The binder, an antibody Fv, covered a surface made of the N-terminal segment, several strands and a helix of the DUF2969 domain-containing protein from Lacticaseibacillus. All structures were computed, and every statement about binding is a prediction from a modeled interface, not a measurement.

Target sequence: MSKEQKVKLTMADEQRGGQTVSVLNMGRQELGYIRTDGDRFVAVVSGSEETDRFKTEDDAVSFLIATFHLHQH

Starting design: VH: EVKLVESGGGLVKPGGSLKLSCAASGFLSDFYLLSWIRQTPEKRLEWVATIFLPVDSTYYPDSVKGRFTISKDNARNTLYLQMSSLRSGDTALYYCTRRHFSRSELNVWGQGTTVTVSS VL: DVLMTQTPLSLPVSLGDQASISCRSSQSLRRPLSKNRLEWYLQKPGQSPKLLIYKATERASGVPDRFSGSGSGTDFTLKISRVEAEDLGVYYCFQRDLFYYTFGSGTKLEIK

Predicted complex (target, then binder):
Amino acid sequence: MSKEQKVKLTMADEQRGGQTVSVLNMGRQELGYIRTDGDRFVAVVSGSEETDRFKTEDDAVSFLIATFHLHQH
Amino acid sequence: EVKLVESGGGLVKPGGSLKLSCAASGFLSDFYLLSWIRQTPEKRLEWVATIFLPVDSTYYPDSVKGRFTISKDNARNTLYLQMSSLRSGDTALYYCTRRHFSRSELNVWGQGTTVTVSS
Amino acid sequence: DVLMTQTPLSLPVSLGDQASISCRSSQSLRRPLSKNRLEWYLQKPGQSPKLLIYKATERASGVPDRFSGSGSGTDFTLKISRVEAEDLGVYYCFQRDLFYYTFGSGTKLEIK
Repeated sequence: MSKEQKVKLTMADEQRGGQTVSVLNMGRQELGYIRTDGDRFVAVVSGSEETDRFKTEDDAVSFLIATFHLHQH
Repeated sequence: EVKLVESGGGLVKPGGSLKLSCAASGFLSDFYLLSWIRQTPEKRLEWVATIFLPVDSTYYPDSVKGRFTISKDNARNTLYLQMSSLRSGDTALYYCTRRHFSRSELNVWGQGTTVTVSS
Repeated sequence: DVLMTQTPLSLPVSLGDQASISCRSSQSLRRPLSKNRLEWYLQKPGQSPKLLIYKATERASGVPDRFSGSGSGTDFTLKISRVEAEDLGVYYCFQRDLFYYTFGSGTKLEIK
């Protein structure tokens, strides 16, 4: 069953612990963030210990979005 | 490899409804975005709807929110666009597209189906 | 919303000329952690749009090297070093911000 995303999703860069990270938000709610680790991108899911590593930033973004929707169950 | 074929376009009066179909000839898998993009008579390209296949989340611009609904039928390998409350500004050639979320070069367009809204 | 401003809207050329098309976004398309999210498409008469350039500078498969993309952030350029008849049509710049797509208004490349 399709679910319309009614609140706009955004990405914004922030400084955290001296490192630039990309933060995925749904309105004011943080869904997770992405940091670099060498030539890899680490996705960190908010409210969870769930992390994973990706070759591209877009793969990390898609992981955060998919994980958020799956956790709505 | 993947081929997209749109159908269901036609002539409709303002306020009317129409359902477009897009048949996919290949595998639709993880991390793809299926979208409807329309081309106006002025040759402007406008995004109208997307479904993100991993989780079936849907997205719309303000211009069509509440009037258009994107959906899919996995058994038929088909994408749909249900349009209602049609206006003359919805007159366009409607394309079905598939793109990979992270691999921008993986990008397929159909040939389009024409919707004409006139009284 | 990300607005894409494309100039010129019409570009008359002679075959063999160099052509240059500009695209400007209202927001930076460069993420600090990755490359620019800018694409160029060509729509030839009677055809659907076809990808020419992705990530601002990368040519899609089968695209001749007379096409080159450049720019970063908010200002992008597509150049054609020697225009051929098969290059005529409408060129669009494009960006995707997550799920939200925006196209430039198009530049018609046509014979003088």

Numbering is sequential along each chain. Binder residues are marked VH or VL, and unmarked residues belong to the target. At the start, VH CDR2 ran alongside Lys3 to Gln5, and VL CDR3 lay against Lys8 to Met11. Both chains met the helix, which ran from the acidic Glu57, Asp58 and Asp59 past Ile65 and Ala66 to His69.

Trial 1 made the replacement VH V55L, at a valine that rested against Ala66 and His69. The variant was predicted to bind much more weakly than the starting design, which remained the baseline. No reliable pose emerged, but leucine branches farther from the backbone than valine and may have fitted the helix less well.

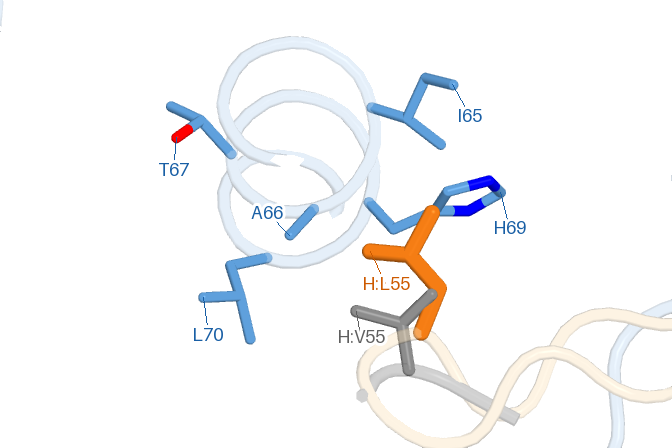
VH V55L laid onto the earlier pose near Ala66 and His69, with the old side chain gray, the new one orange and target residues blue. In every panel, a dashed line is a polar contact in that particular model; the description keeps to bonds found in a majority of the models.

Trial 2, VH F52L + F101Y, changed two rings on the helix: VH Phe52 touched Ile65, and VH Phe101 touched Asp58, Val61 and Ser62. The predicted loss was large. The complex could not be modeled with confidence, and either replacement could have disturbed the packing.

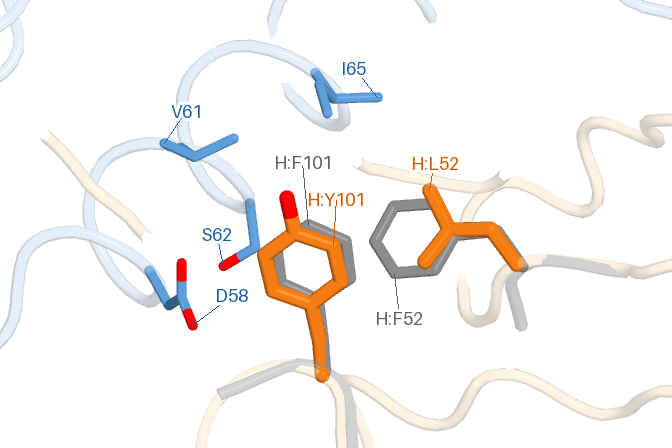
VH F52L + F101Y laid onto the earlier pose beside Asp58, Val61, Ser62 and Ile65.

Trial 3 combined VH D56E + VL P32I. The aspartate shared a backbone hydrogen bond with Lys3, and the proline lay against Asp13 and Thr20. This variant was a better predicted binder and became the baseline. VH Glu56 kept the bond and added contact with Ser2, while VL Ile32 stayed against Thr20 and formed a backbone hydrogen bond to Asp13. Replacing proline frees a backbone NH, which may have helped, although neither replacement was tested alone.

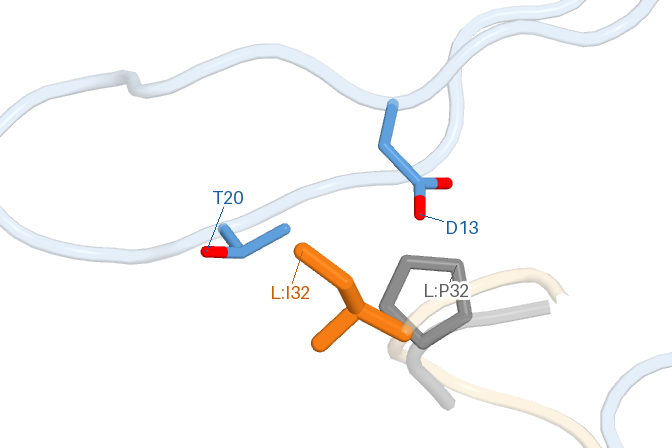
VL P32I beside Asp13 and Thr20.

In trial 4, VL L33N replaced a leucine that leaned on Thr36 and Phe41. The result was a predicted loss. Asparagine retained only the Phe41 contact, and its polar amide was perhaps a poor neighbor for that ring.

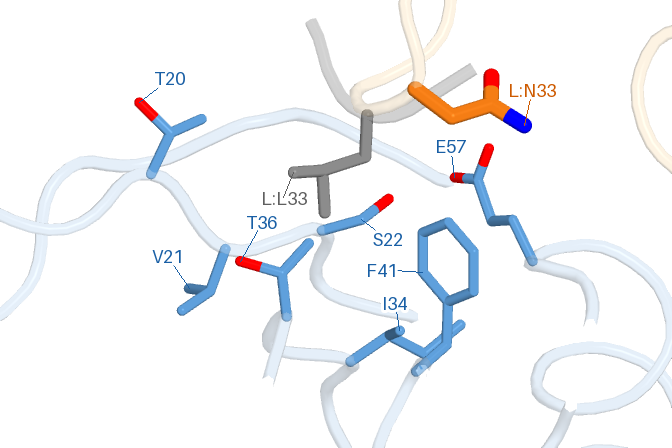
VL L33N near Thr36, Phe41 and Glu57.

Trial 5 tested VL I32K + Y100W. The isoleucine met Asp13 and Thr20, while the tyrosine lay along Lys8 and hydrogen-bonded to the Leu9 backbone. The pair made a far poorer predicted binder, with no dependable pose. Either the new charge or the larger ring could have been responsible.

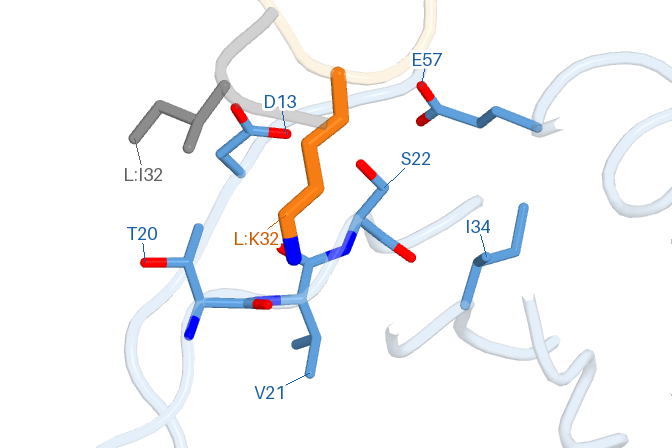
VL I32K laid onto the earlier pose near Asp13, Thr20 and Ile34.

Trial 6 introduced VH Y59P where tyrosine touched Gln5. A large predicted loss followed, and the binder's placement was uncertain. Proline removes the aromatic ring and constrains the backbone, so it may also have disrupted the hydrogen bonds from neighboring VH Thr58 to Lys3 and Gln5.

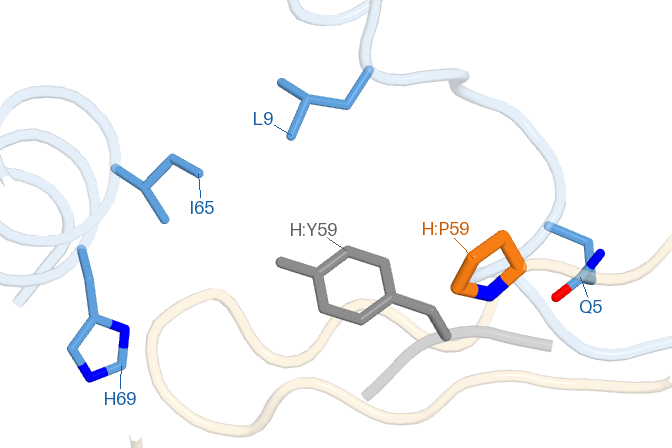
VH Y59P with Gln5, Leu9, Ile65 and His69.

In trial 7, VL F99S replaced a ring that spanned Leu9 and Ile65. The variant was predicted to bind much more weakly. It gave no trustworthy pose, but a small polar serine probably could not fill this hydrophobic space between strand and helix.

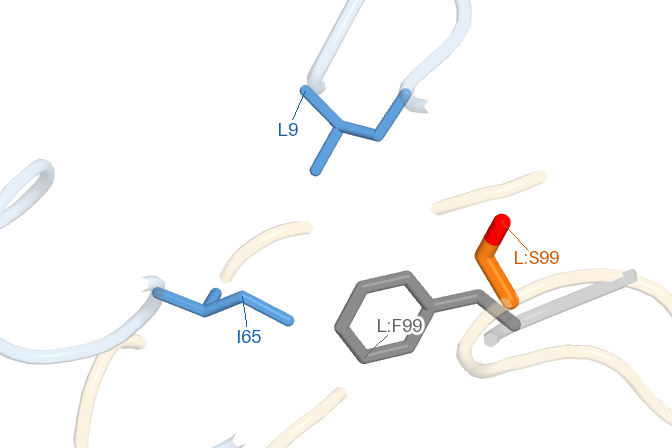
VL F99S laid onto the earlier pose beside Leu9 and Ile65.

Trial 8 paired VH Y32D + VL L33G. The tyrosine had no consistent target contact, and the leucine touched Thr36 and Phe41. This design was predicted to bind more tightly, and both replacements entered the baseline. VL Gly33 only grazed Phe41, but VL Ile32 gained contact with Ile34, while VH Phe31 left Ser62. Glycine may have let the loop settle differently, though an indirect effect of VH Asp32 was also possible.

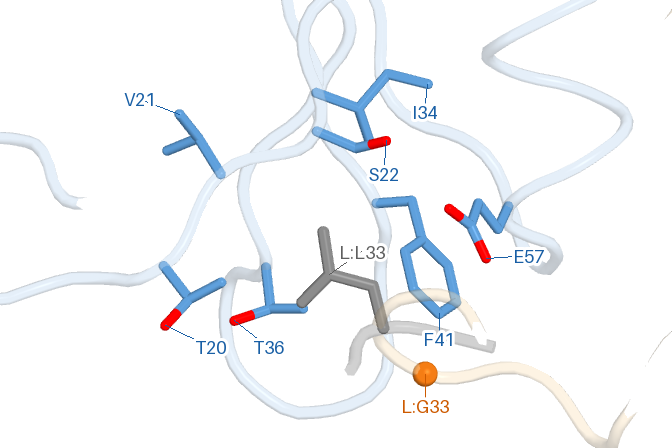
VL L33G near Ile34, Thr36 and Phe41.

Trial 9, VH P54L + V55L, changed a proline with no regular target partner and the valine on Ala66 and His69. It brought a large predicted loss. Both leucines reached His69, and VH Leu55 traded Ala66 for Ile65. However, VH Glu56 lost Ser2 and its bond to Lys3, and VH Ser57 lost His69, suggesting that the new packing displaced the loop.

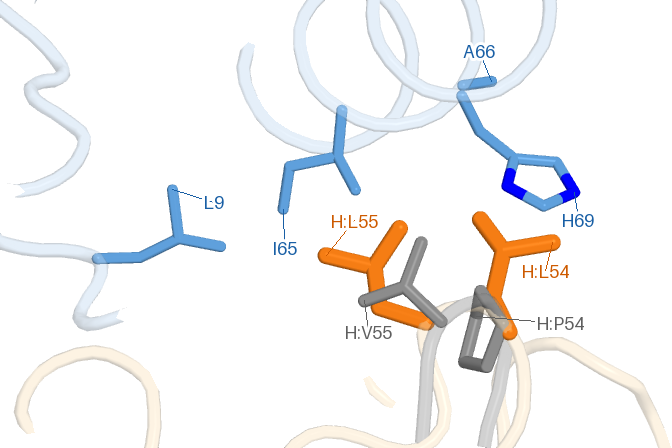
VH P54L + V55L near Ile65, Ala66 and His69, with the old binder laid onto the new pose.

Trial 10, VH V55L + N107Q, changed the same valine along with an asparagine that made no lasting target contact. The variant was a much poorer predicted binder. VH Leu55 touched Ile65 as well as Ala66 and His69, but VH Phe52 lost Ile65, VH Ser57 lost His69 and VH Phe101 lost Ser62. Given trial 1, the leucine was the likely cause, perhaps gaining contact at its neighbors' expense.

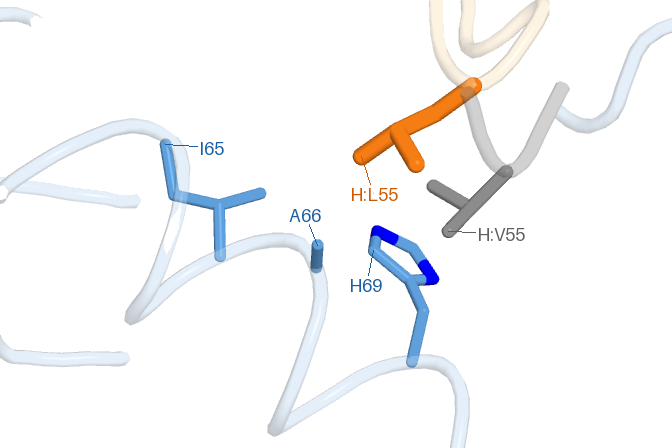
VH V55L beside Ile65, Ala66 and His69.

Trial 11 made VH F101L + VL R37K. In the baseline, the phenylalanine covered Asp58, Val61, Ser62 and Ile65, and the arginine formed a salt bridge with Asp58. Predicted binding was essentially unchanged, and the baseline stood. VH Leu101 kept only Asp58, and VH Ser102 lost Asp58 and Asp59. Meanwhile, VL Lys37 paired with Glu57 and Asp58, and VL Arg96 with Asp58. These salt bridges, with added packing on Leu9 and Leu24, may have offset the losses.

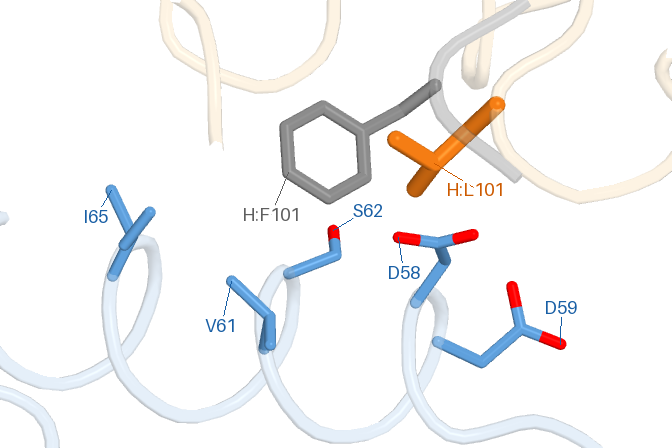
VH F101L beside Asp58, Val61, Ser62 and Ile65.

In trial 12, VH F31M replaced a phenylalanine that no longer held a steady target contact. The result was a predicted gain, and the variant became the baseline. Methionine only brushed Asp59 and Ser62, while VL Arg96 gained a salt bridge with Asp58 and VH Ser57 lost His69. The methionine's own contacts explained little, so the benefit may have been indirect.

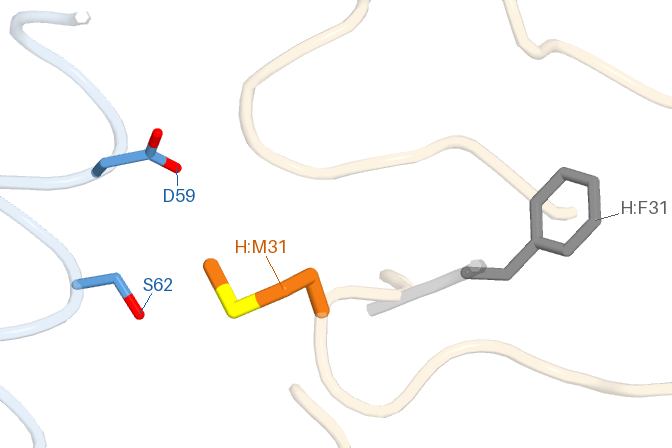
VH F31M near Asp59 and Ser62, with the old binder laid onto the new pose.

Trial 13 tested VH Y59E + VL S34Y. The tyrosine now lay against Gln5 and Leu9, and the serine hydrogen-bonded to Glu57. The design was predicted to bind far more weakly. VH Glu59 scarcely reached Lys6, and VL Tyr34 found no stable partner. VH Glu56 also lost Ser2 and Lys3, and VH Val55 lost Ala66. Lost packing and lost hydrogen bonds could both have contributed.

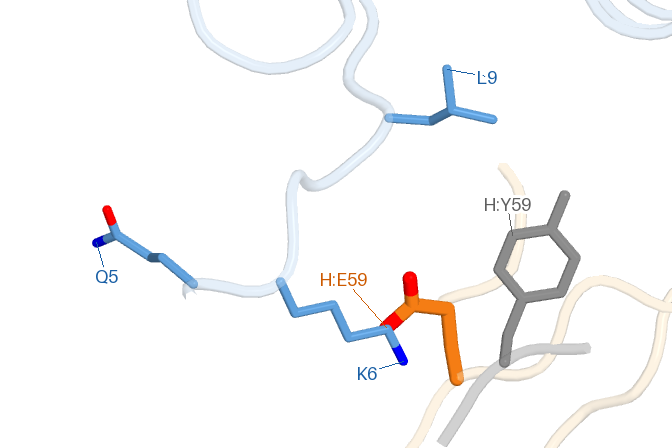
VH Y59E near Gln5, Lys6 and Leu9.

Trial 14, VH F101E, replaced the ring over Asp58, Val61 and Ser62. It produced a poorer predicted binder. Glutamate hydrogen-bonded to Ser62, and VH Ser102 shifted its packing from Asp58 to Thr56. The new bond probably could not repay the loss of nonpolar surface and the added negative charge beside an acidic patch.

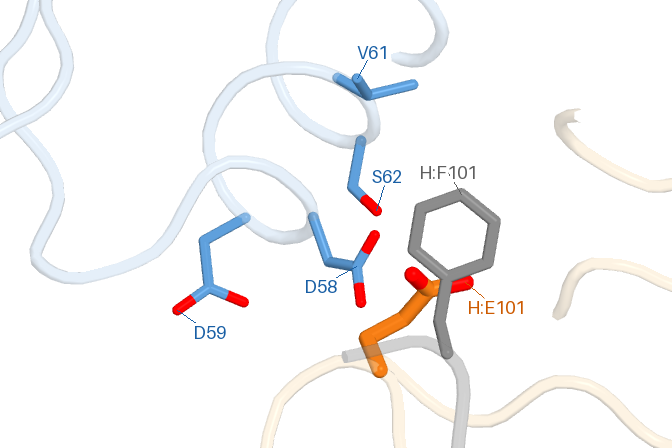
VH F101E beside Asp58, Asp59, Val61 and Ser62.

Trial 15, VL S34T + R96N, altered the serine bonded to Glu57 and the arginine paired with Asp58. The predicted loss was large. Neither new residue engaged the target consistently, even though threonine retained a hydroxyl. This suggested that the acidic patch needed well-placed partners, without showing which mattered more.

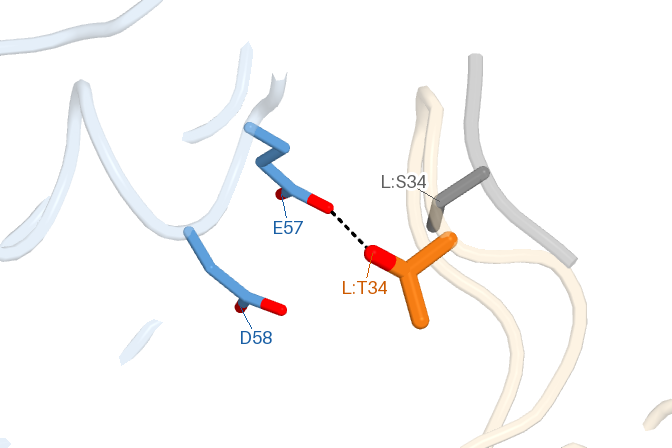
VL S34T near Glu57 and Asp58.

Trial 16 combined VH V55Y + VL S34V, at the valine on Ala66 and His69 and the serine bonded to Glu57. The variant was predicted to bind more weakly. VH Tyr55 kept both helix contacts, but VL Val34 touched Glu57 without a hydrogen bond, and VH Phe101 and VL Arg96 both lost Asp58. A looser fit at the acidic patch was a plausible cause. The loss was milder than those with VH Leu55, so size alone seemed not to govern that position.

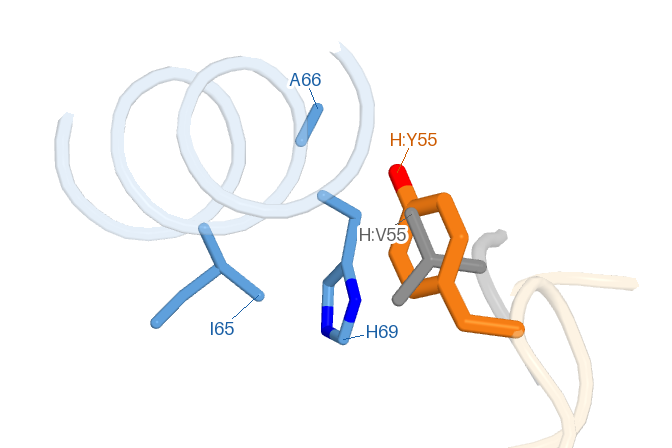
VH V55Y beside Ile65, Ala66 and His69.

Trial 17 made VH Y59H + S102Y. The tyrosine touched Gln5 and Leu9, while the serine sat against Asp58 and hydrogen-bonded to Asp59. A large predicted loss resulted, with no reliable pose. Histidine may have packed less well, or the new tyrosine may have crowded the helix.

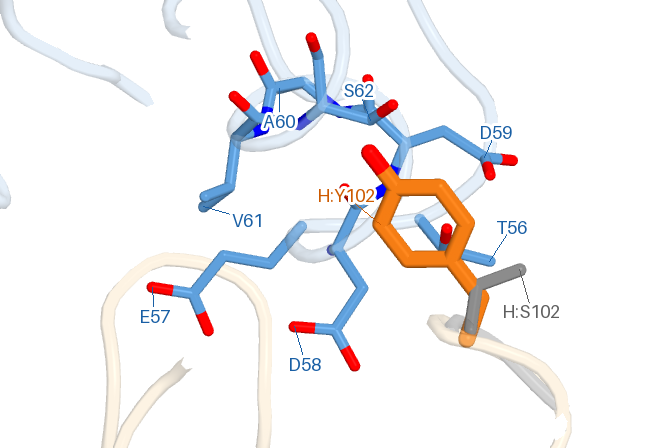
VH S102Y laid onto the earlier pose near Thr56, Asp58 and Asp59.

Trial 18, VH T58D + S102G, changed that serine again, together with the threonine that hydrogen-bonded to the backbone of Lys3, Glu4 and Gln5. This was a far poorer predicted binder. VH Asp58 only skimmed Gln5, and VH Gly102 made little contact with the target's Asp58 and Asp59. VH Glu56 lost Ser2 and Lys3, and VH Val55 lost Ala66. The pairing with the N-terminal segment had apparently come apart, although the two replacements' effects could not be separated.

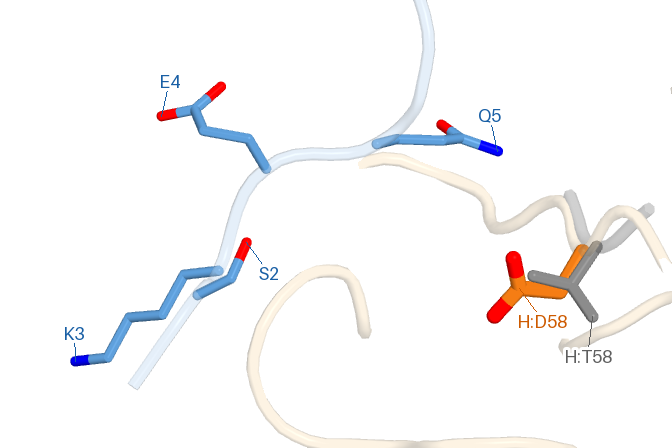
VH T58D beside Ser2, Lys3, Glu4 and Gln5.

The best design was the baseline from trial 12, carrying VH F31M + Y32D + D56E and VL P32I + L33G. It was predicted to bind much more tightly than the start, and its interface was modeled with confidence.

Final design: VH: EVKLVESGGGLVKPGGSLKLSCAASGFLSDMDLLSWIRQTPEKRLEWVATIFLPVESTYYPDSVKGRFTISKDNARNTLYLQMSSLRSGDTALYYCTRRHFSRSELNVWGQGTTVTVSS VL: DVLMTQTPLSLPVSLGDQASISCRSSQSLRRIGSKNRLEWYLQKPGQSPKLLIYKATERASGVPDRFSGSGSGTDFTLKISRVEAEDLGVYYCFQRDLFYYTFGSGTKLEIK

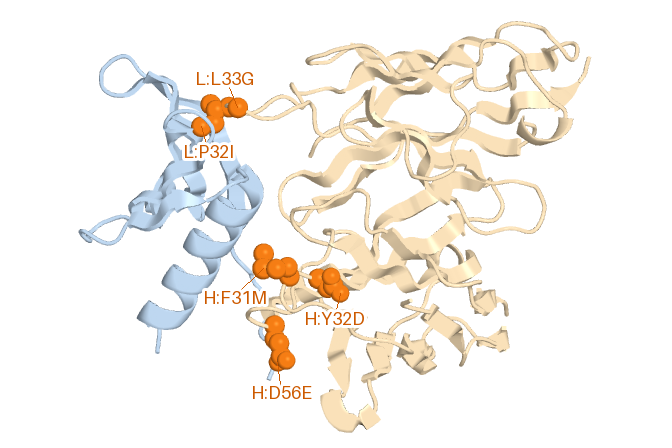
The final complex, with the target pale blue, the binder pale orange and side chains that differ from the start as orange spheres.

Along the N-terminal segment, the predictions favored backbone pairing through VH Glu56 and VH Thr58, supported by the ring of VH Tyr59 on Gln5 and Leu9. Around Leu9 and the Ile65 end of the helix, they favored fitted hydrophobic groups, most clearly the aromatic VL Phe99 and compact VH Val55, with VH Phe52 and VL Tyr100 also retained. On the strands, the preferred loop had a flexible VL Gly33 beside a nonpolar VL Ile32, which finally covered Thr20 to Ser22 and Ile34 to Thr36.

At the acidic end of the helix, the predictions favored positive charges and small hydrogen-bond donors: VL Arg31 and VL Ser34 at Glu57, VL Arg96 at Asp58, and VH Ser102 at Asp59, beside a hydrophobic residue at VH position 101. Single replacements argued against leucine at VH 55, proline at VH 59, glutamate at VH 101, asparagine at VL 33 and serine at VL 99. Paired replacements suggested avoiding any change that gives up the backbone pairing, or strips the acidic patch of partners without supplying new ones.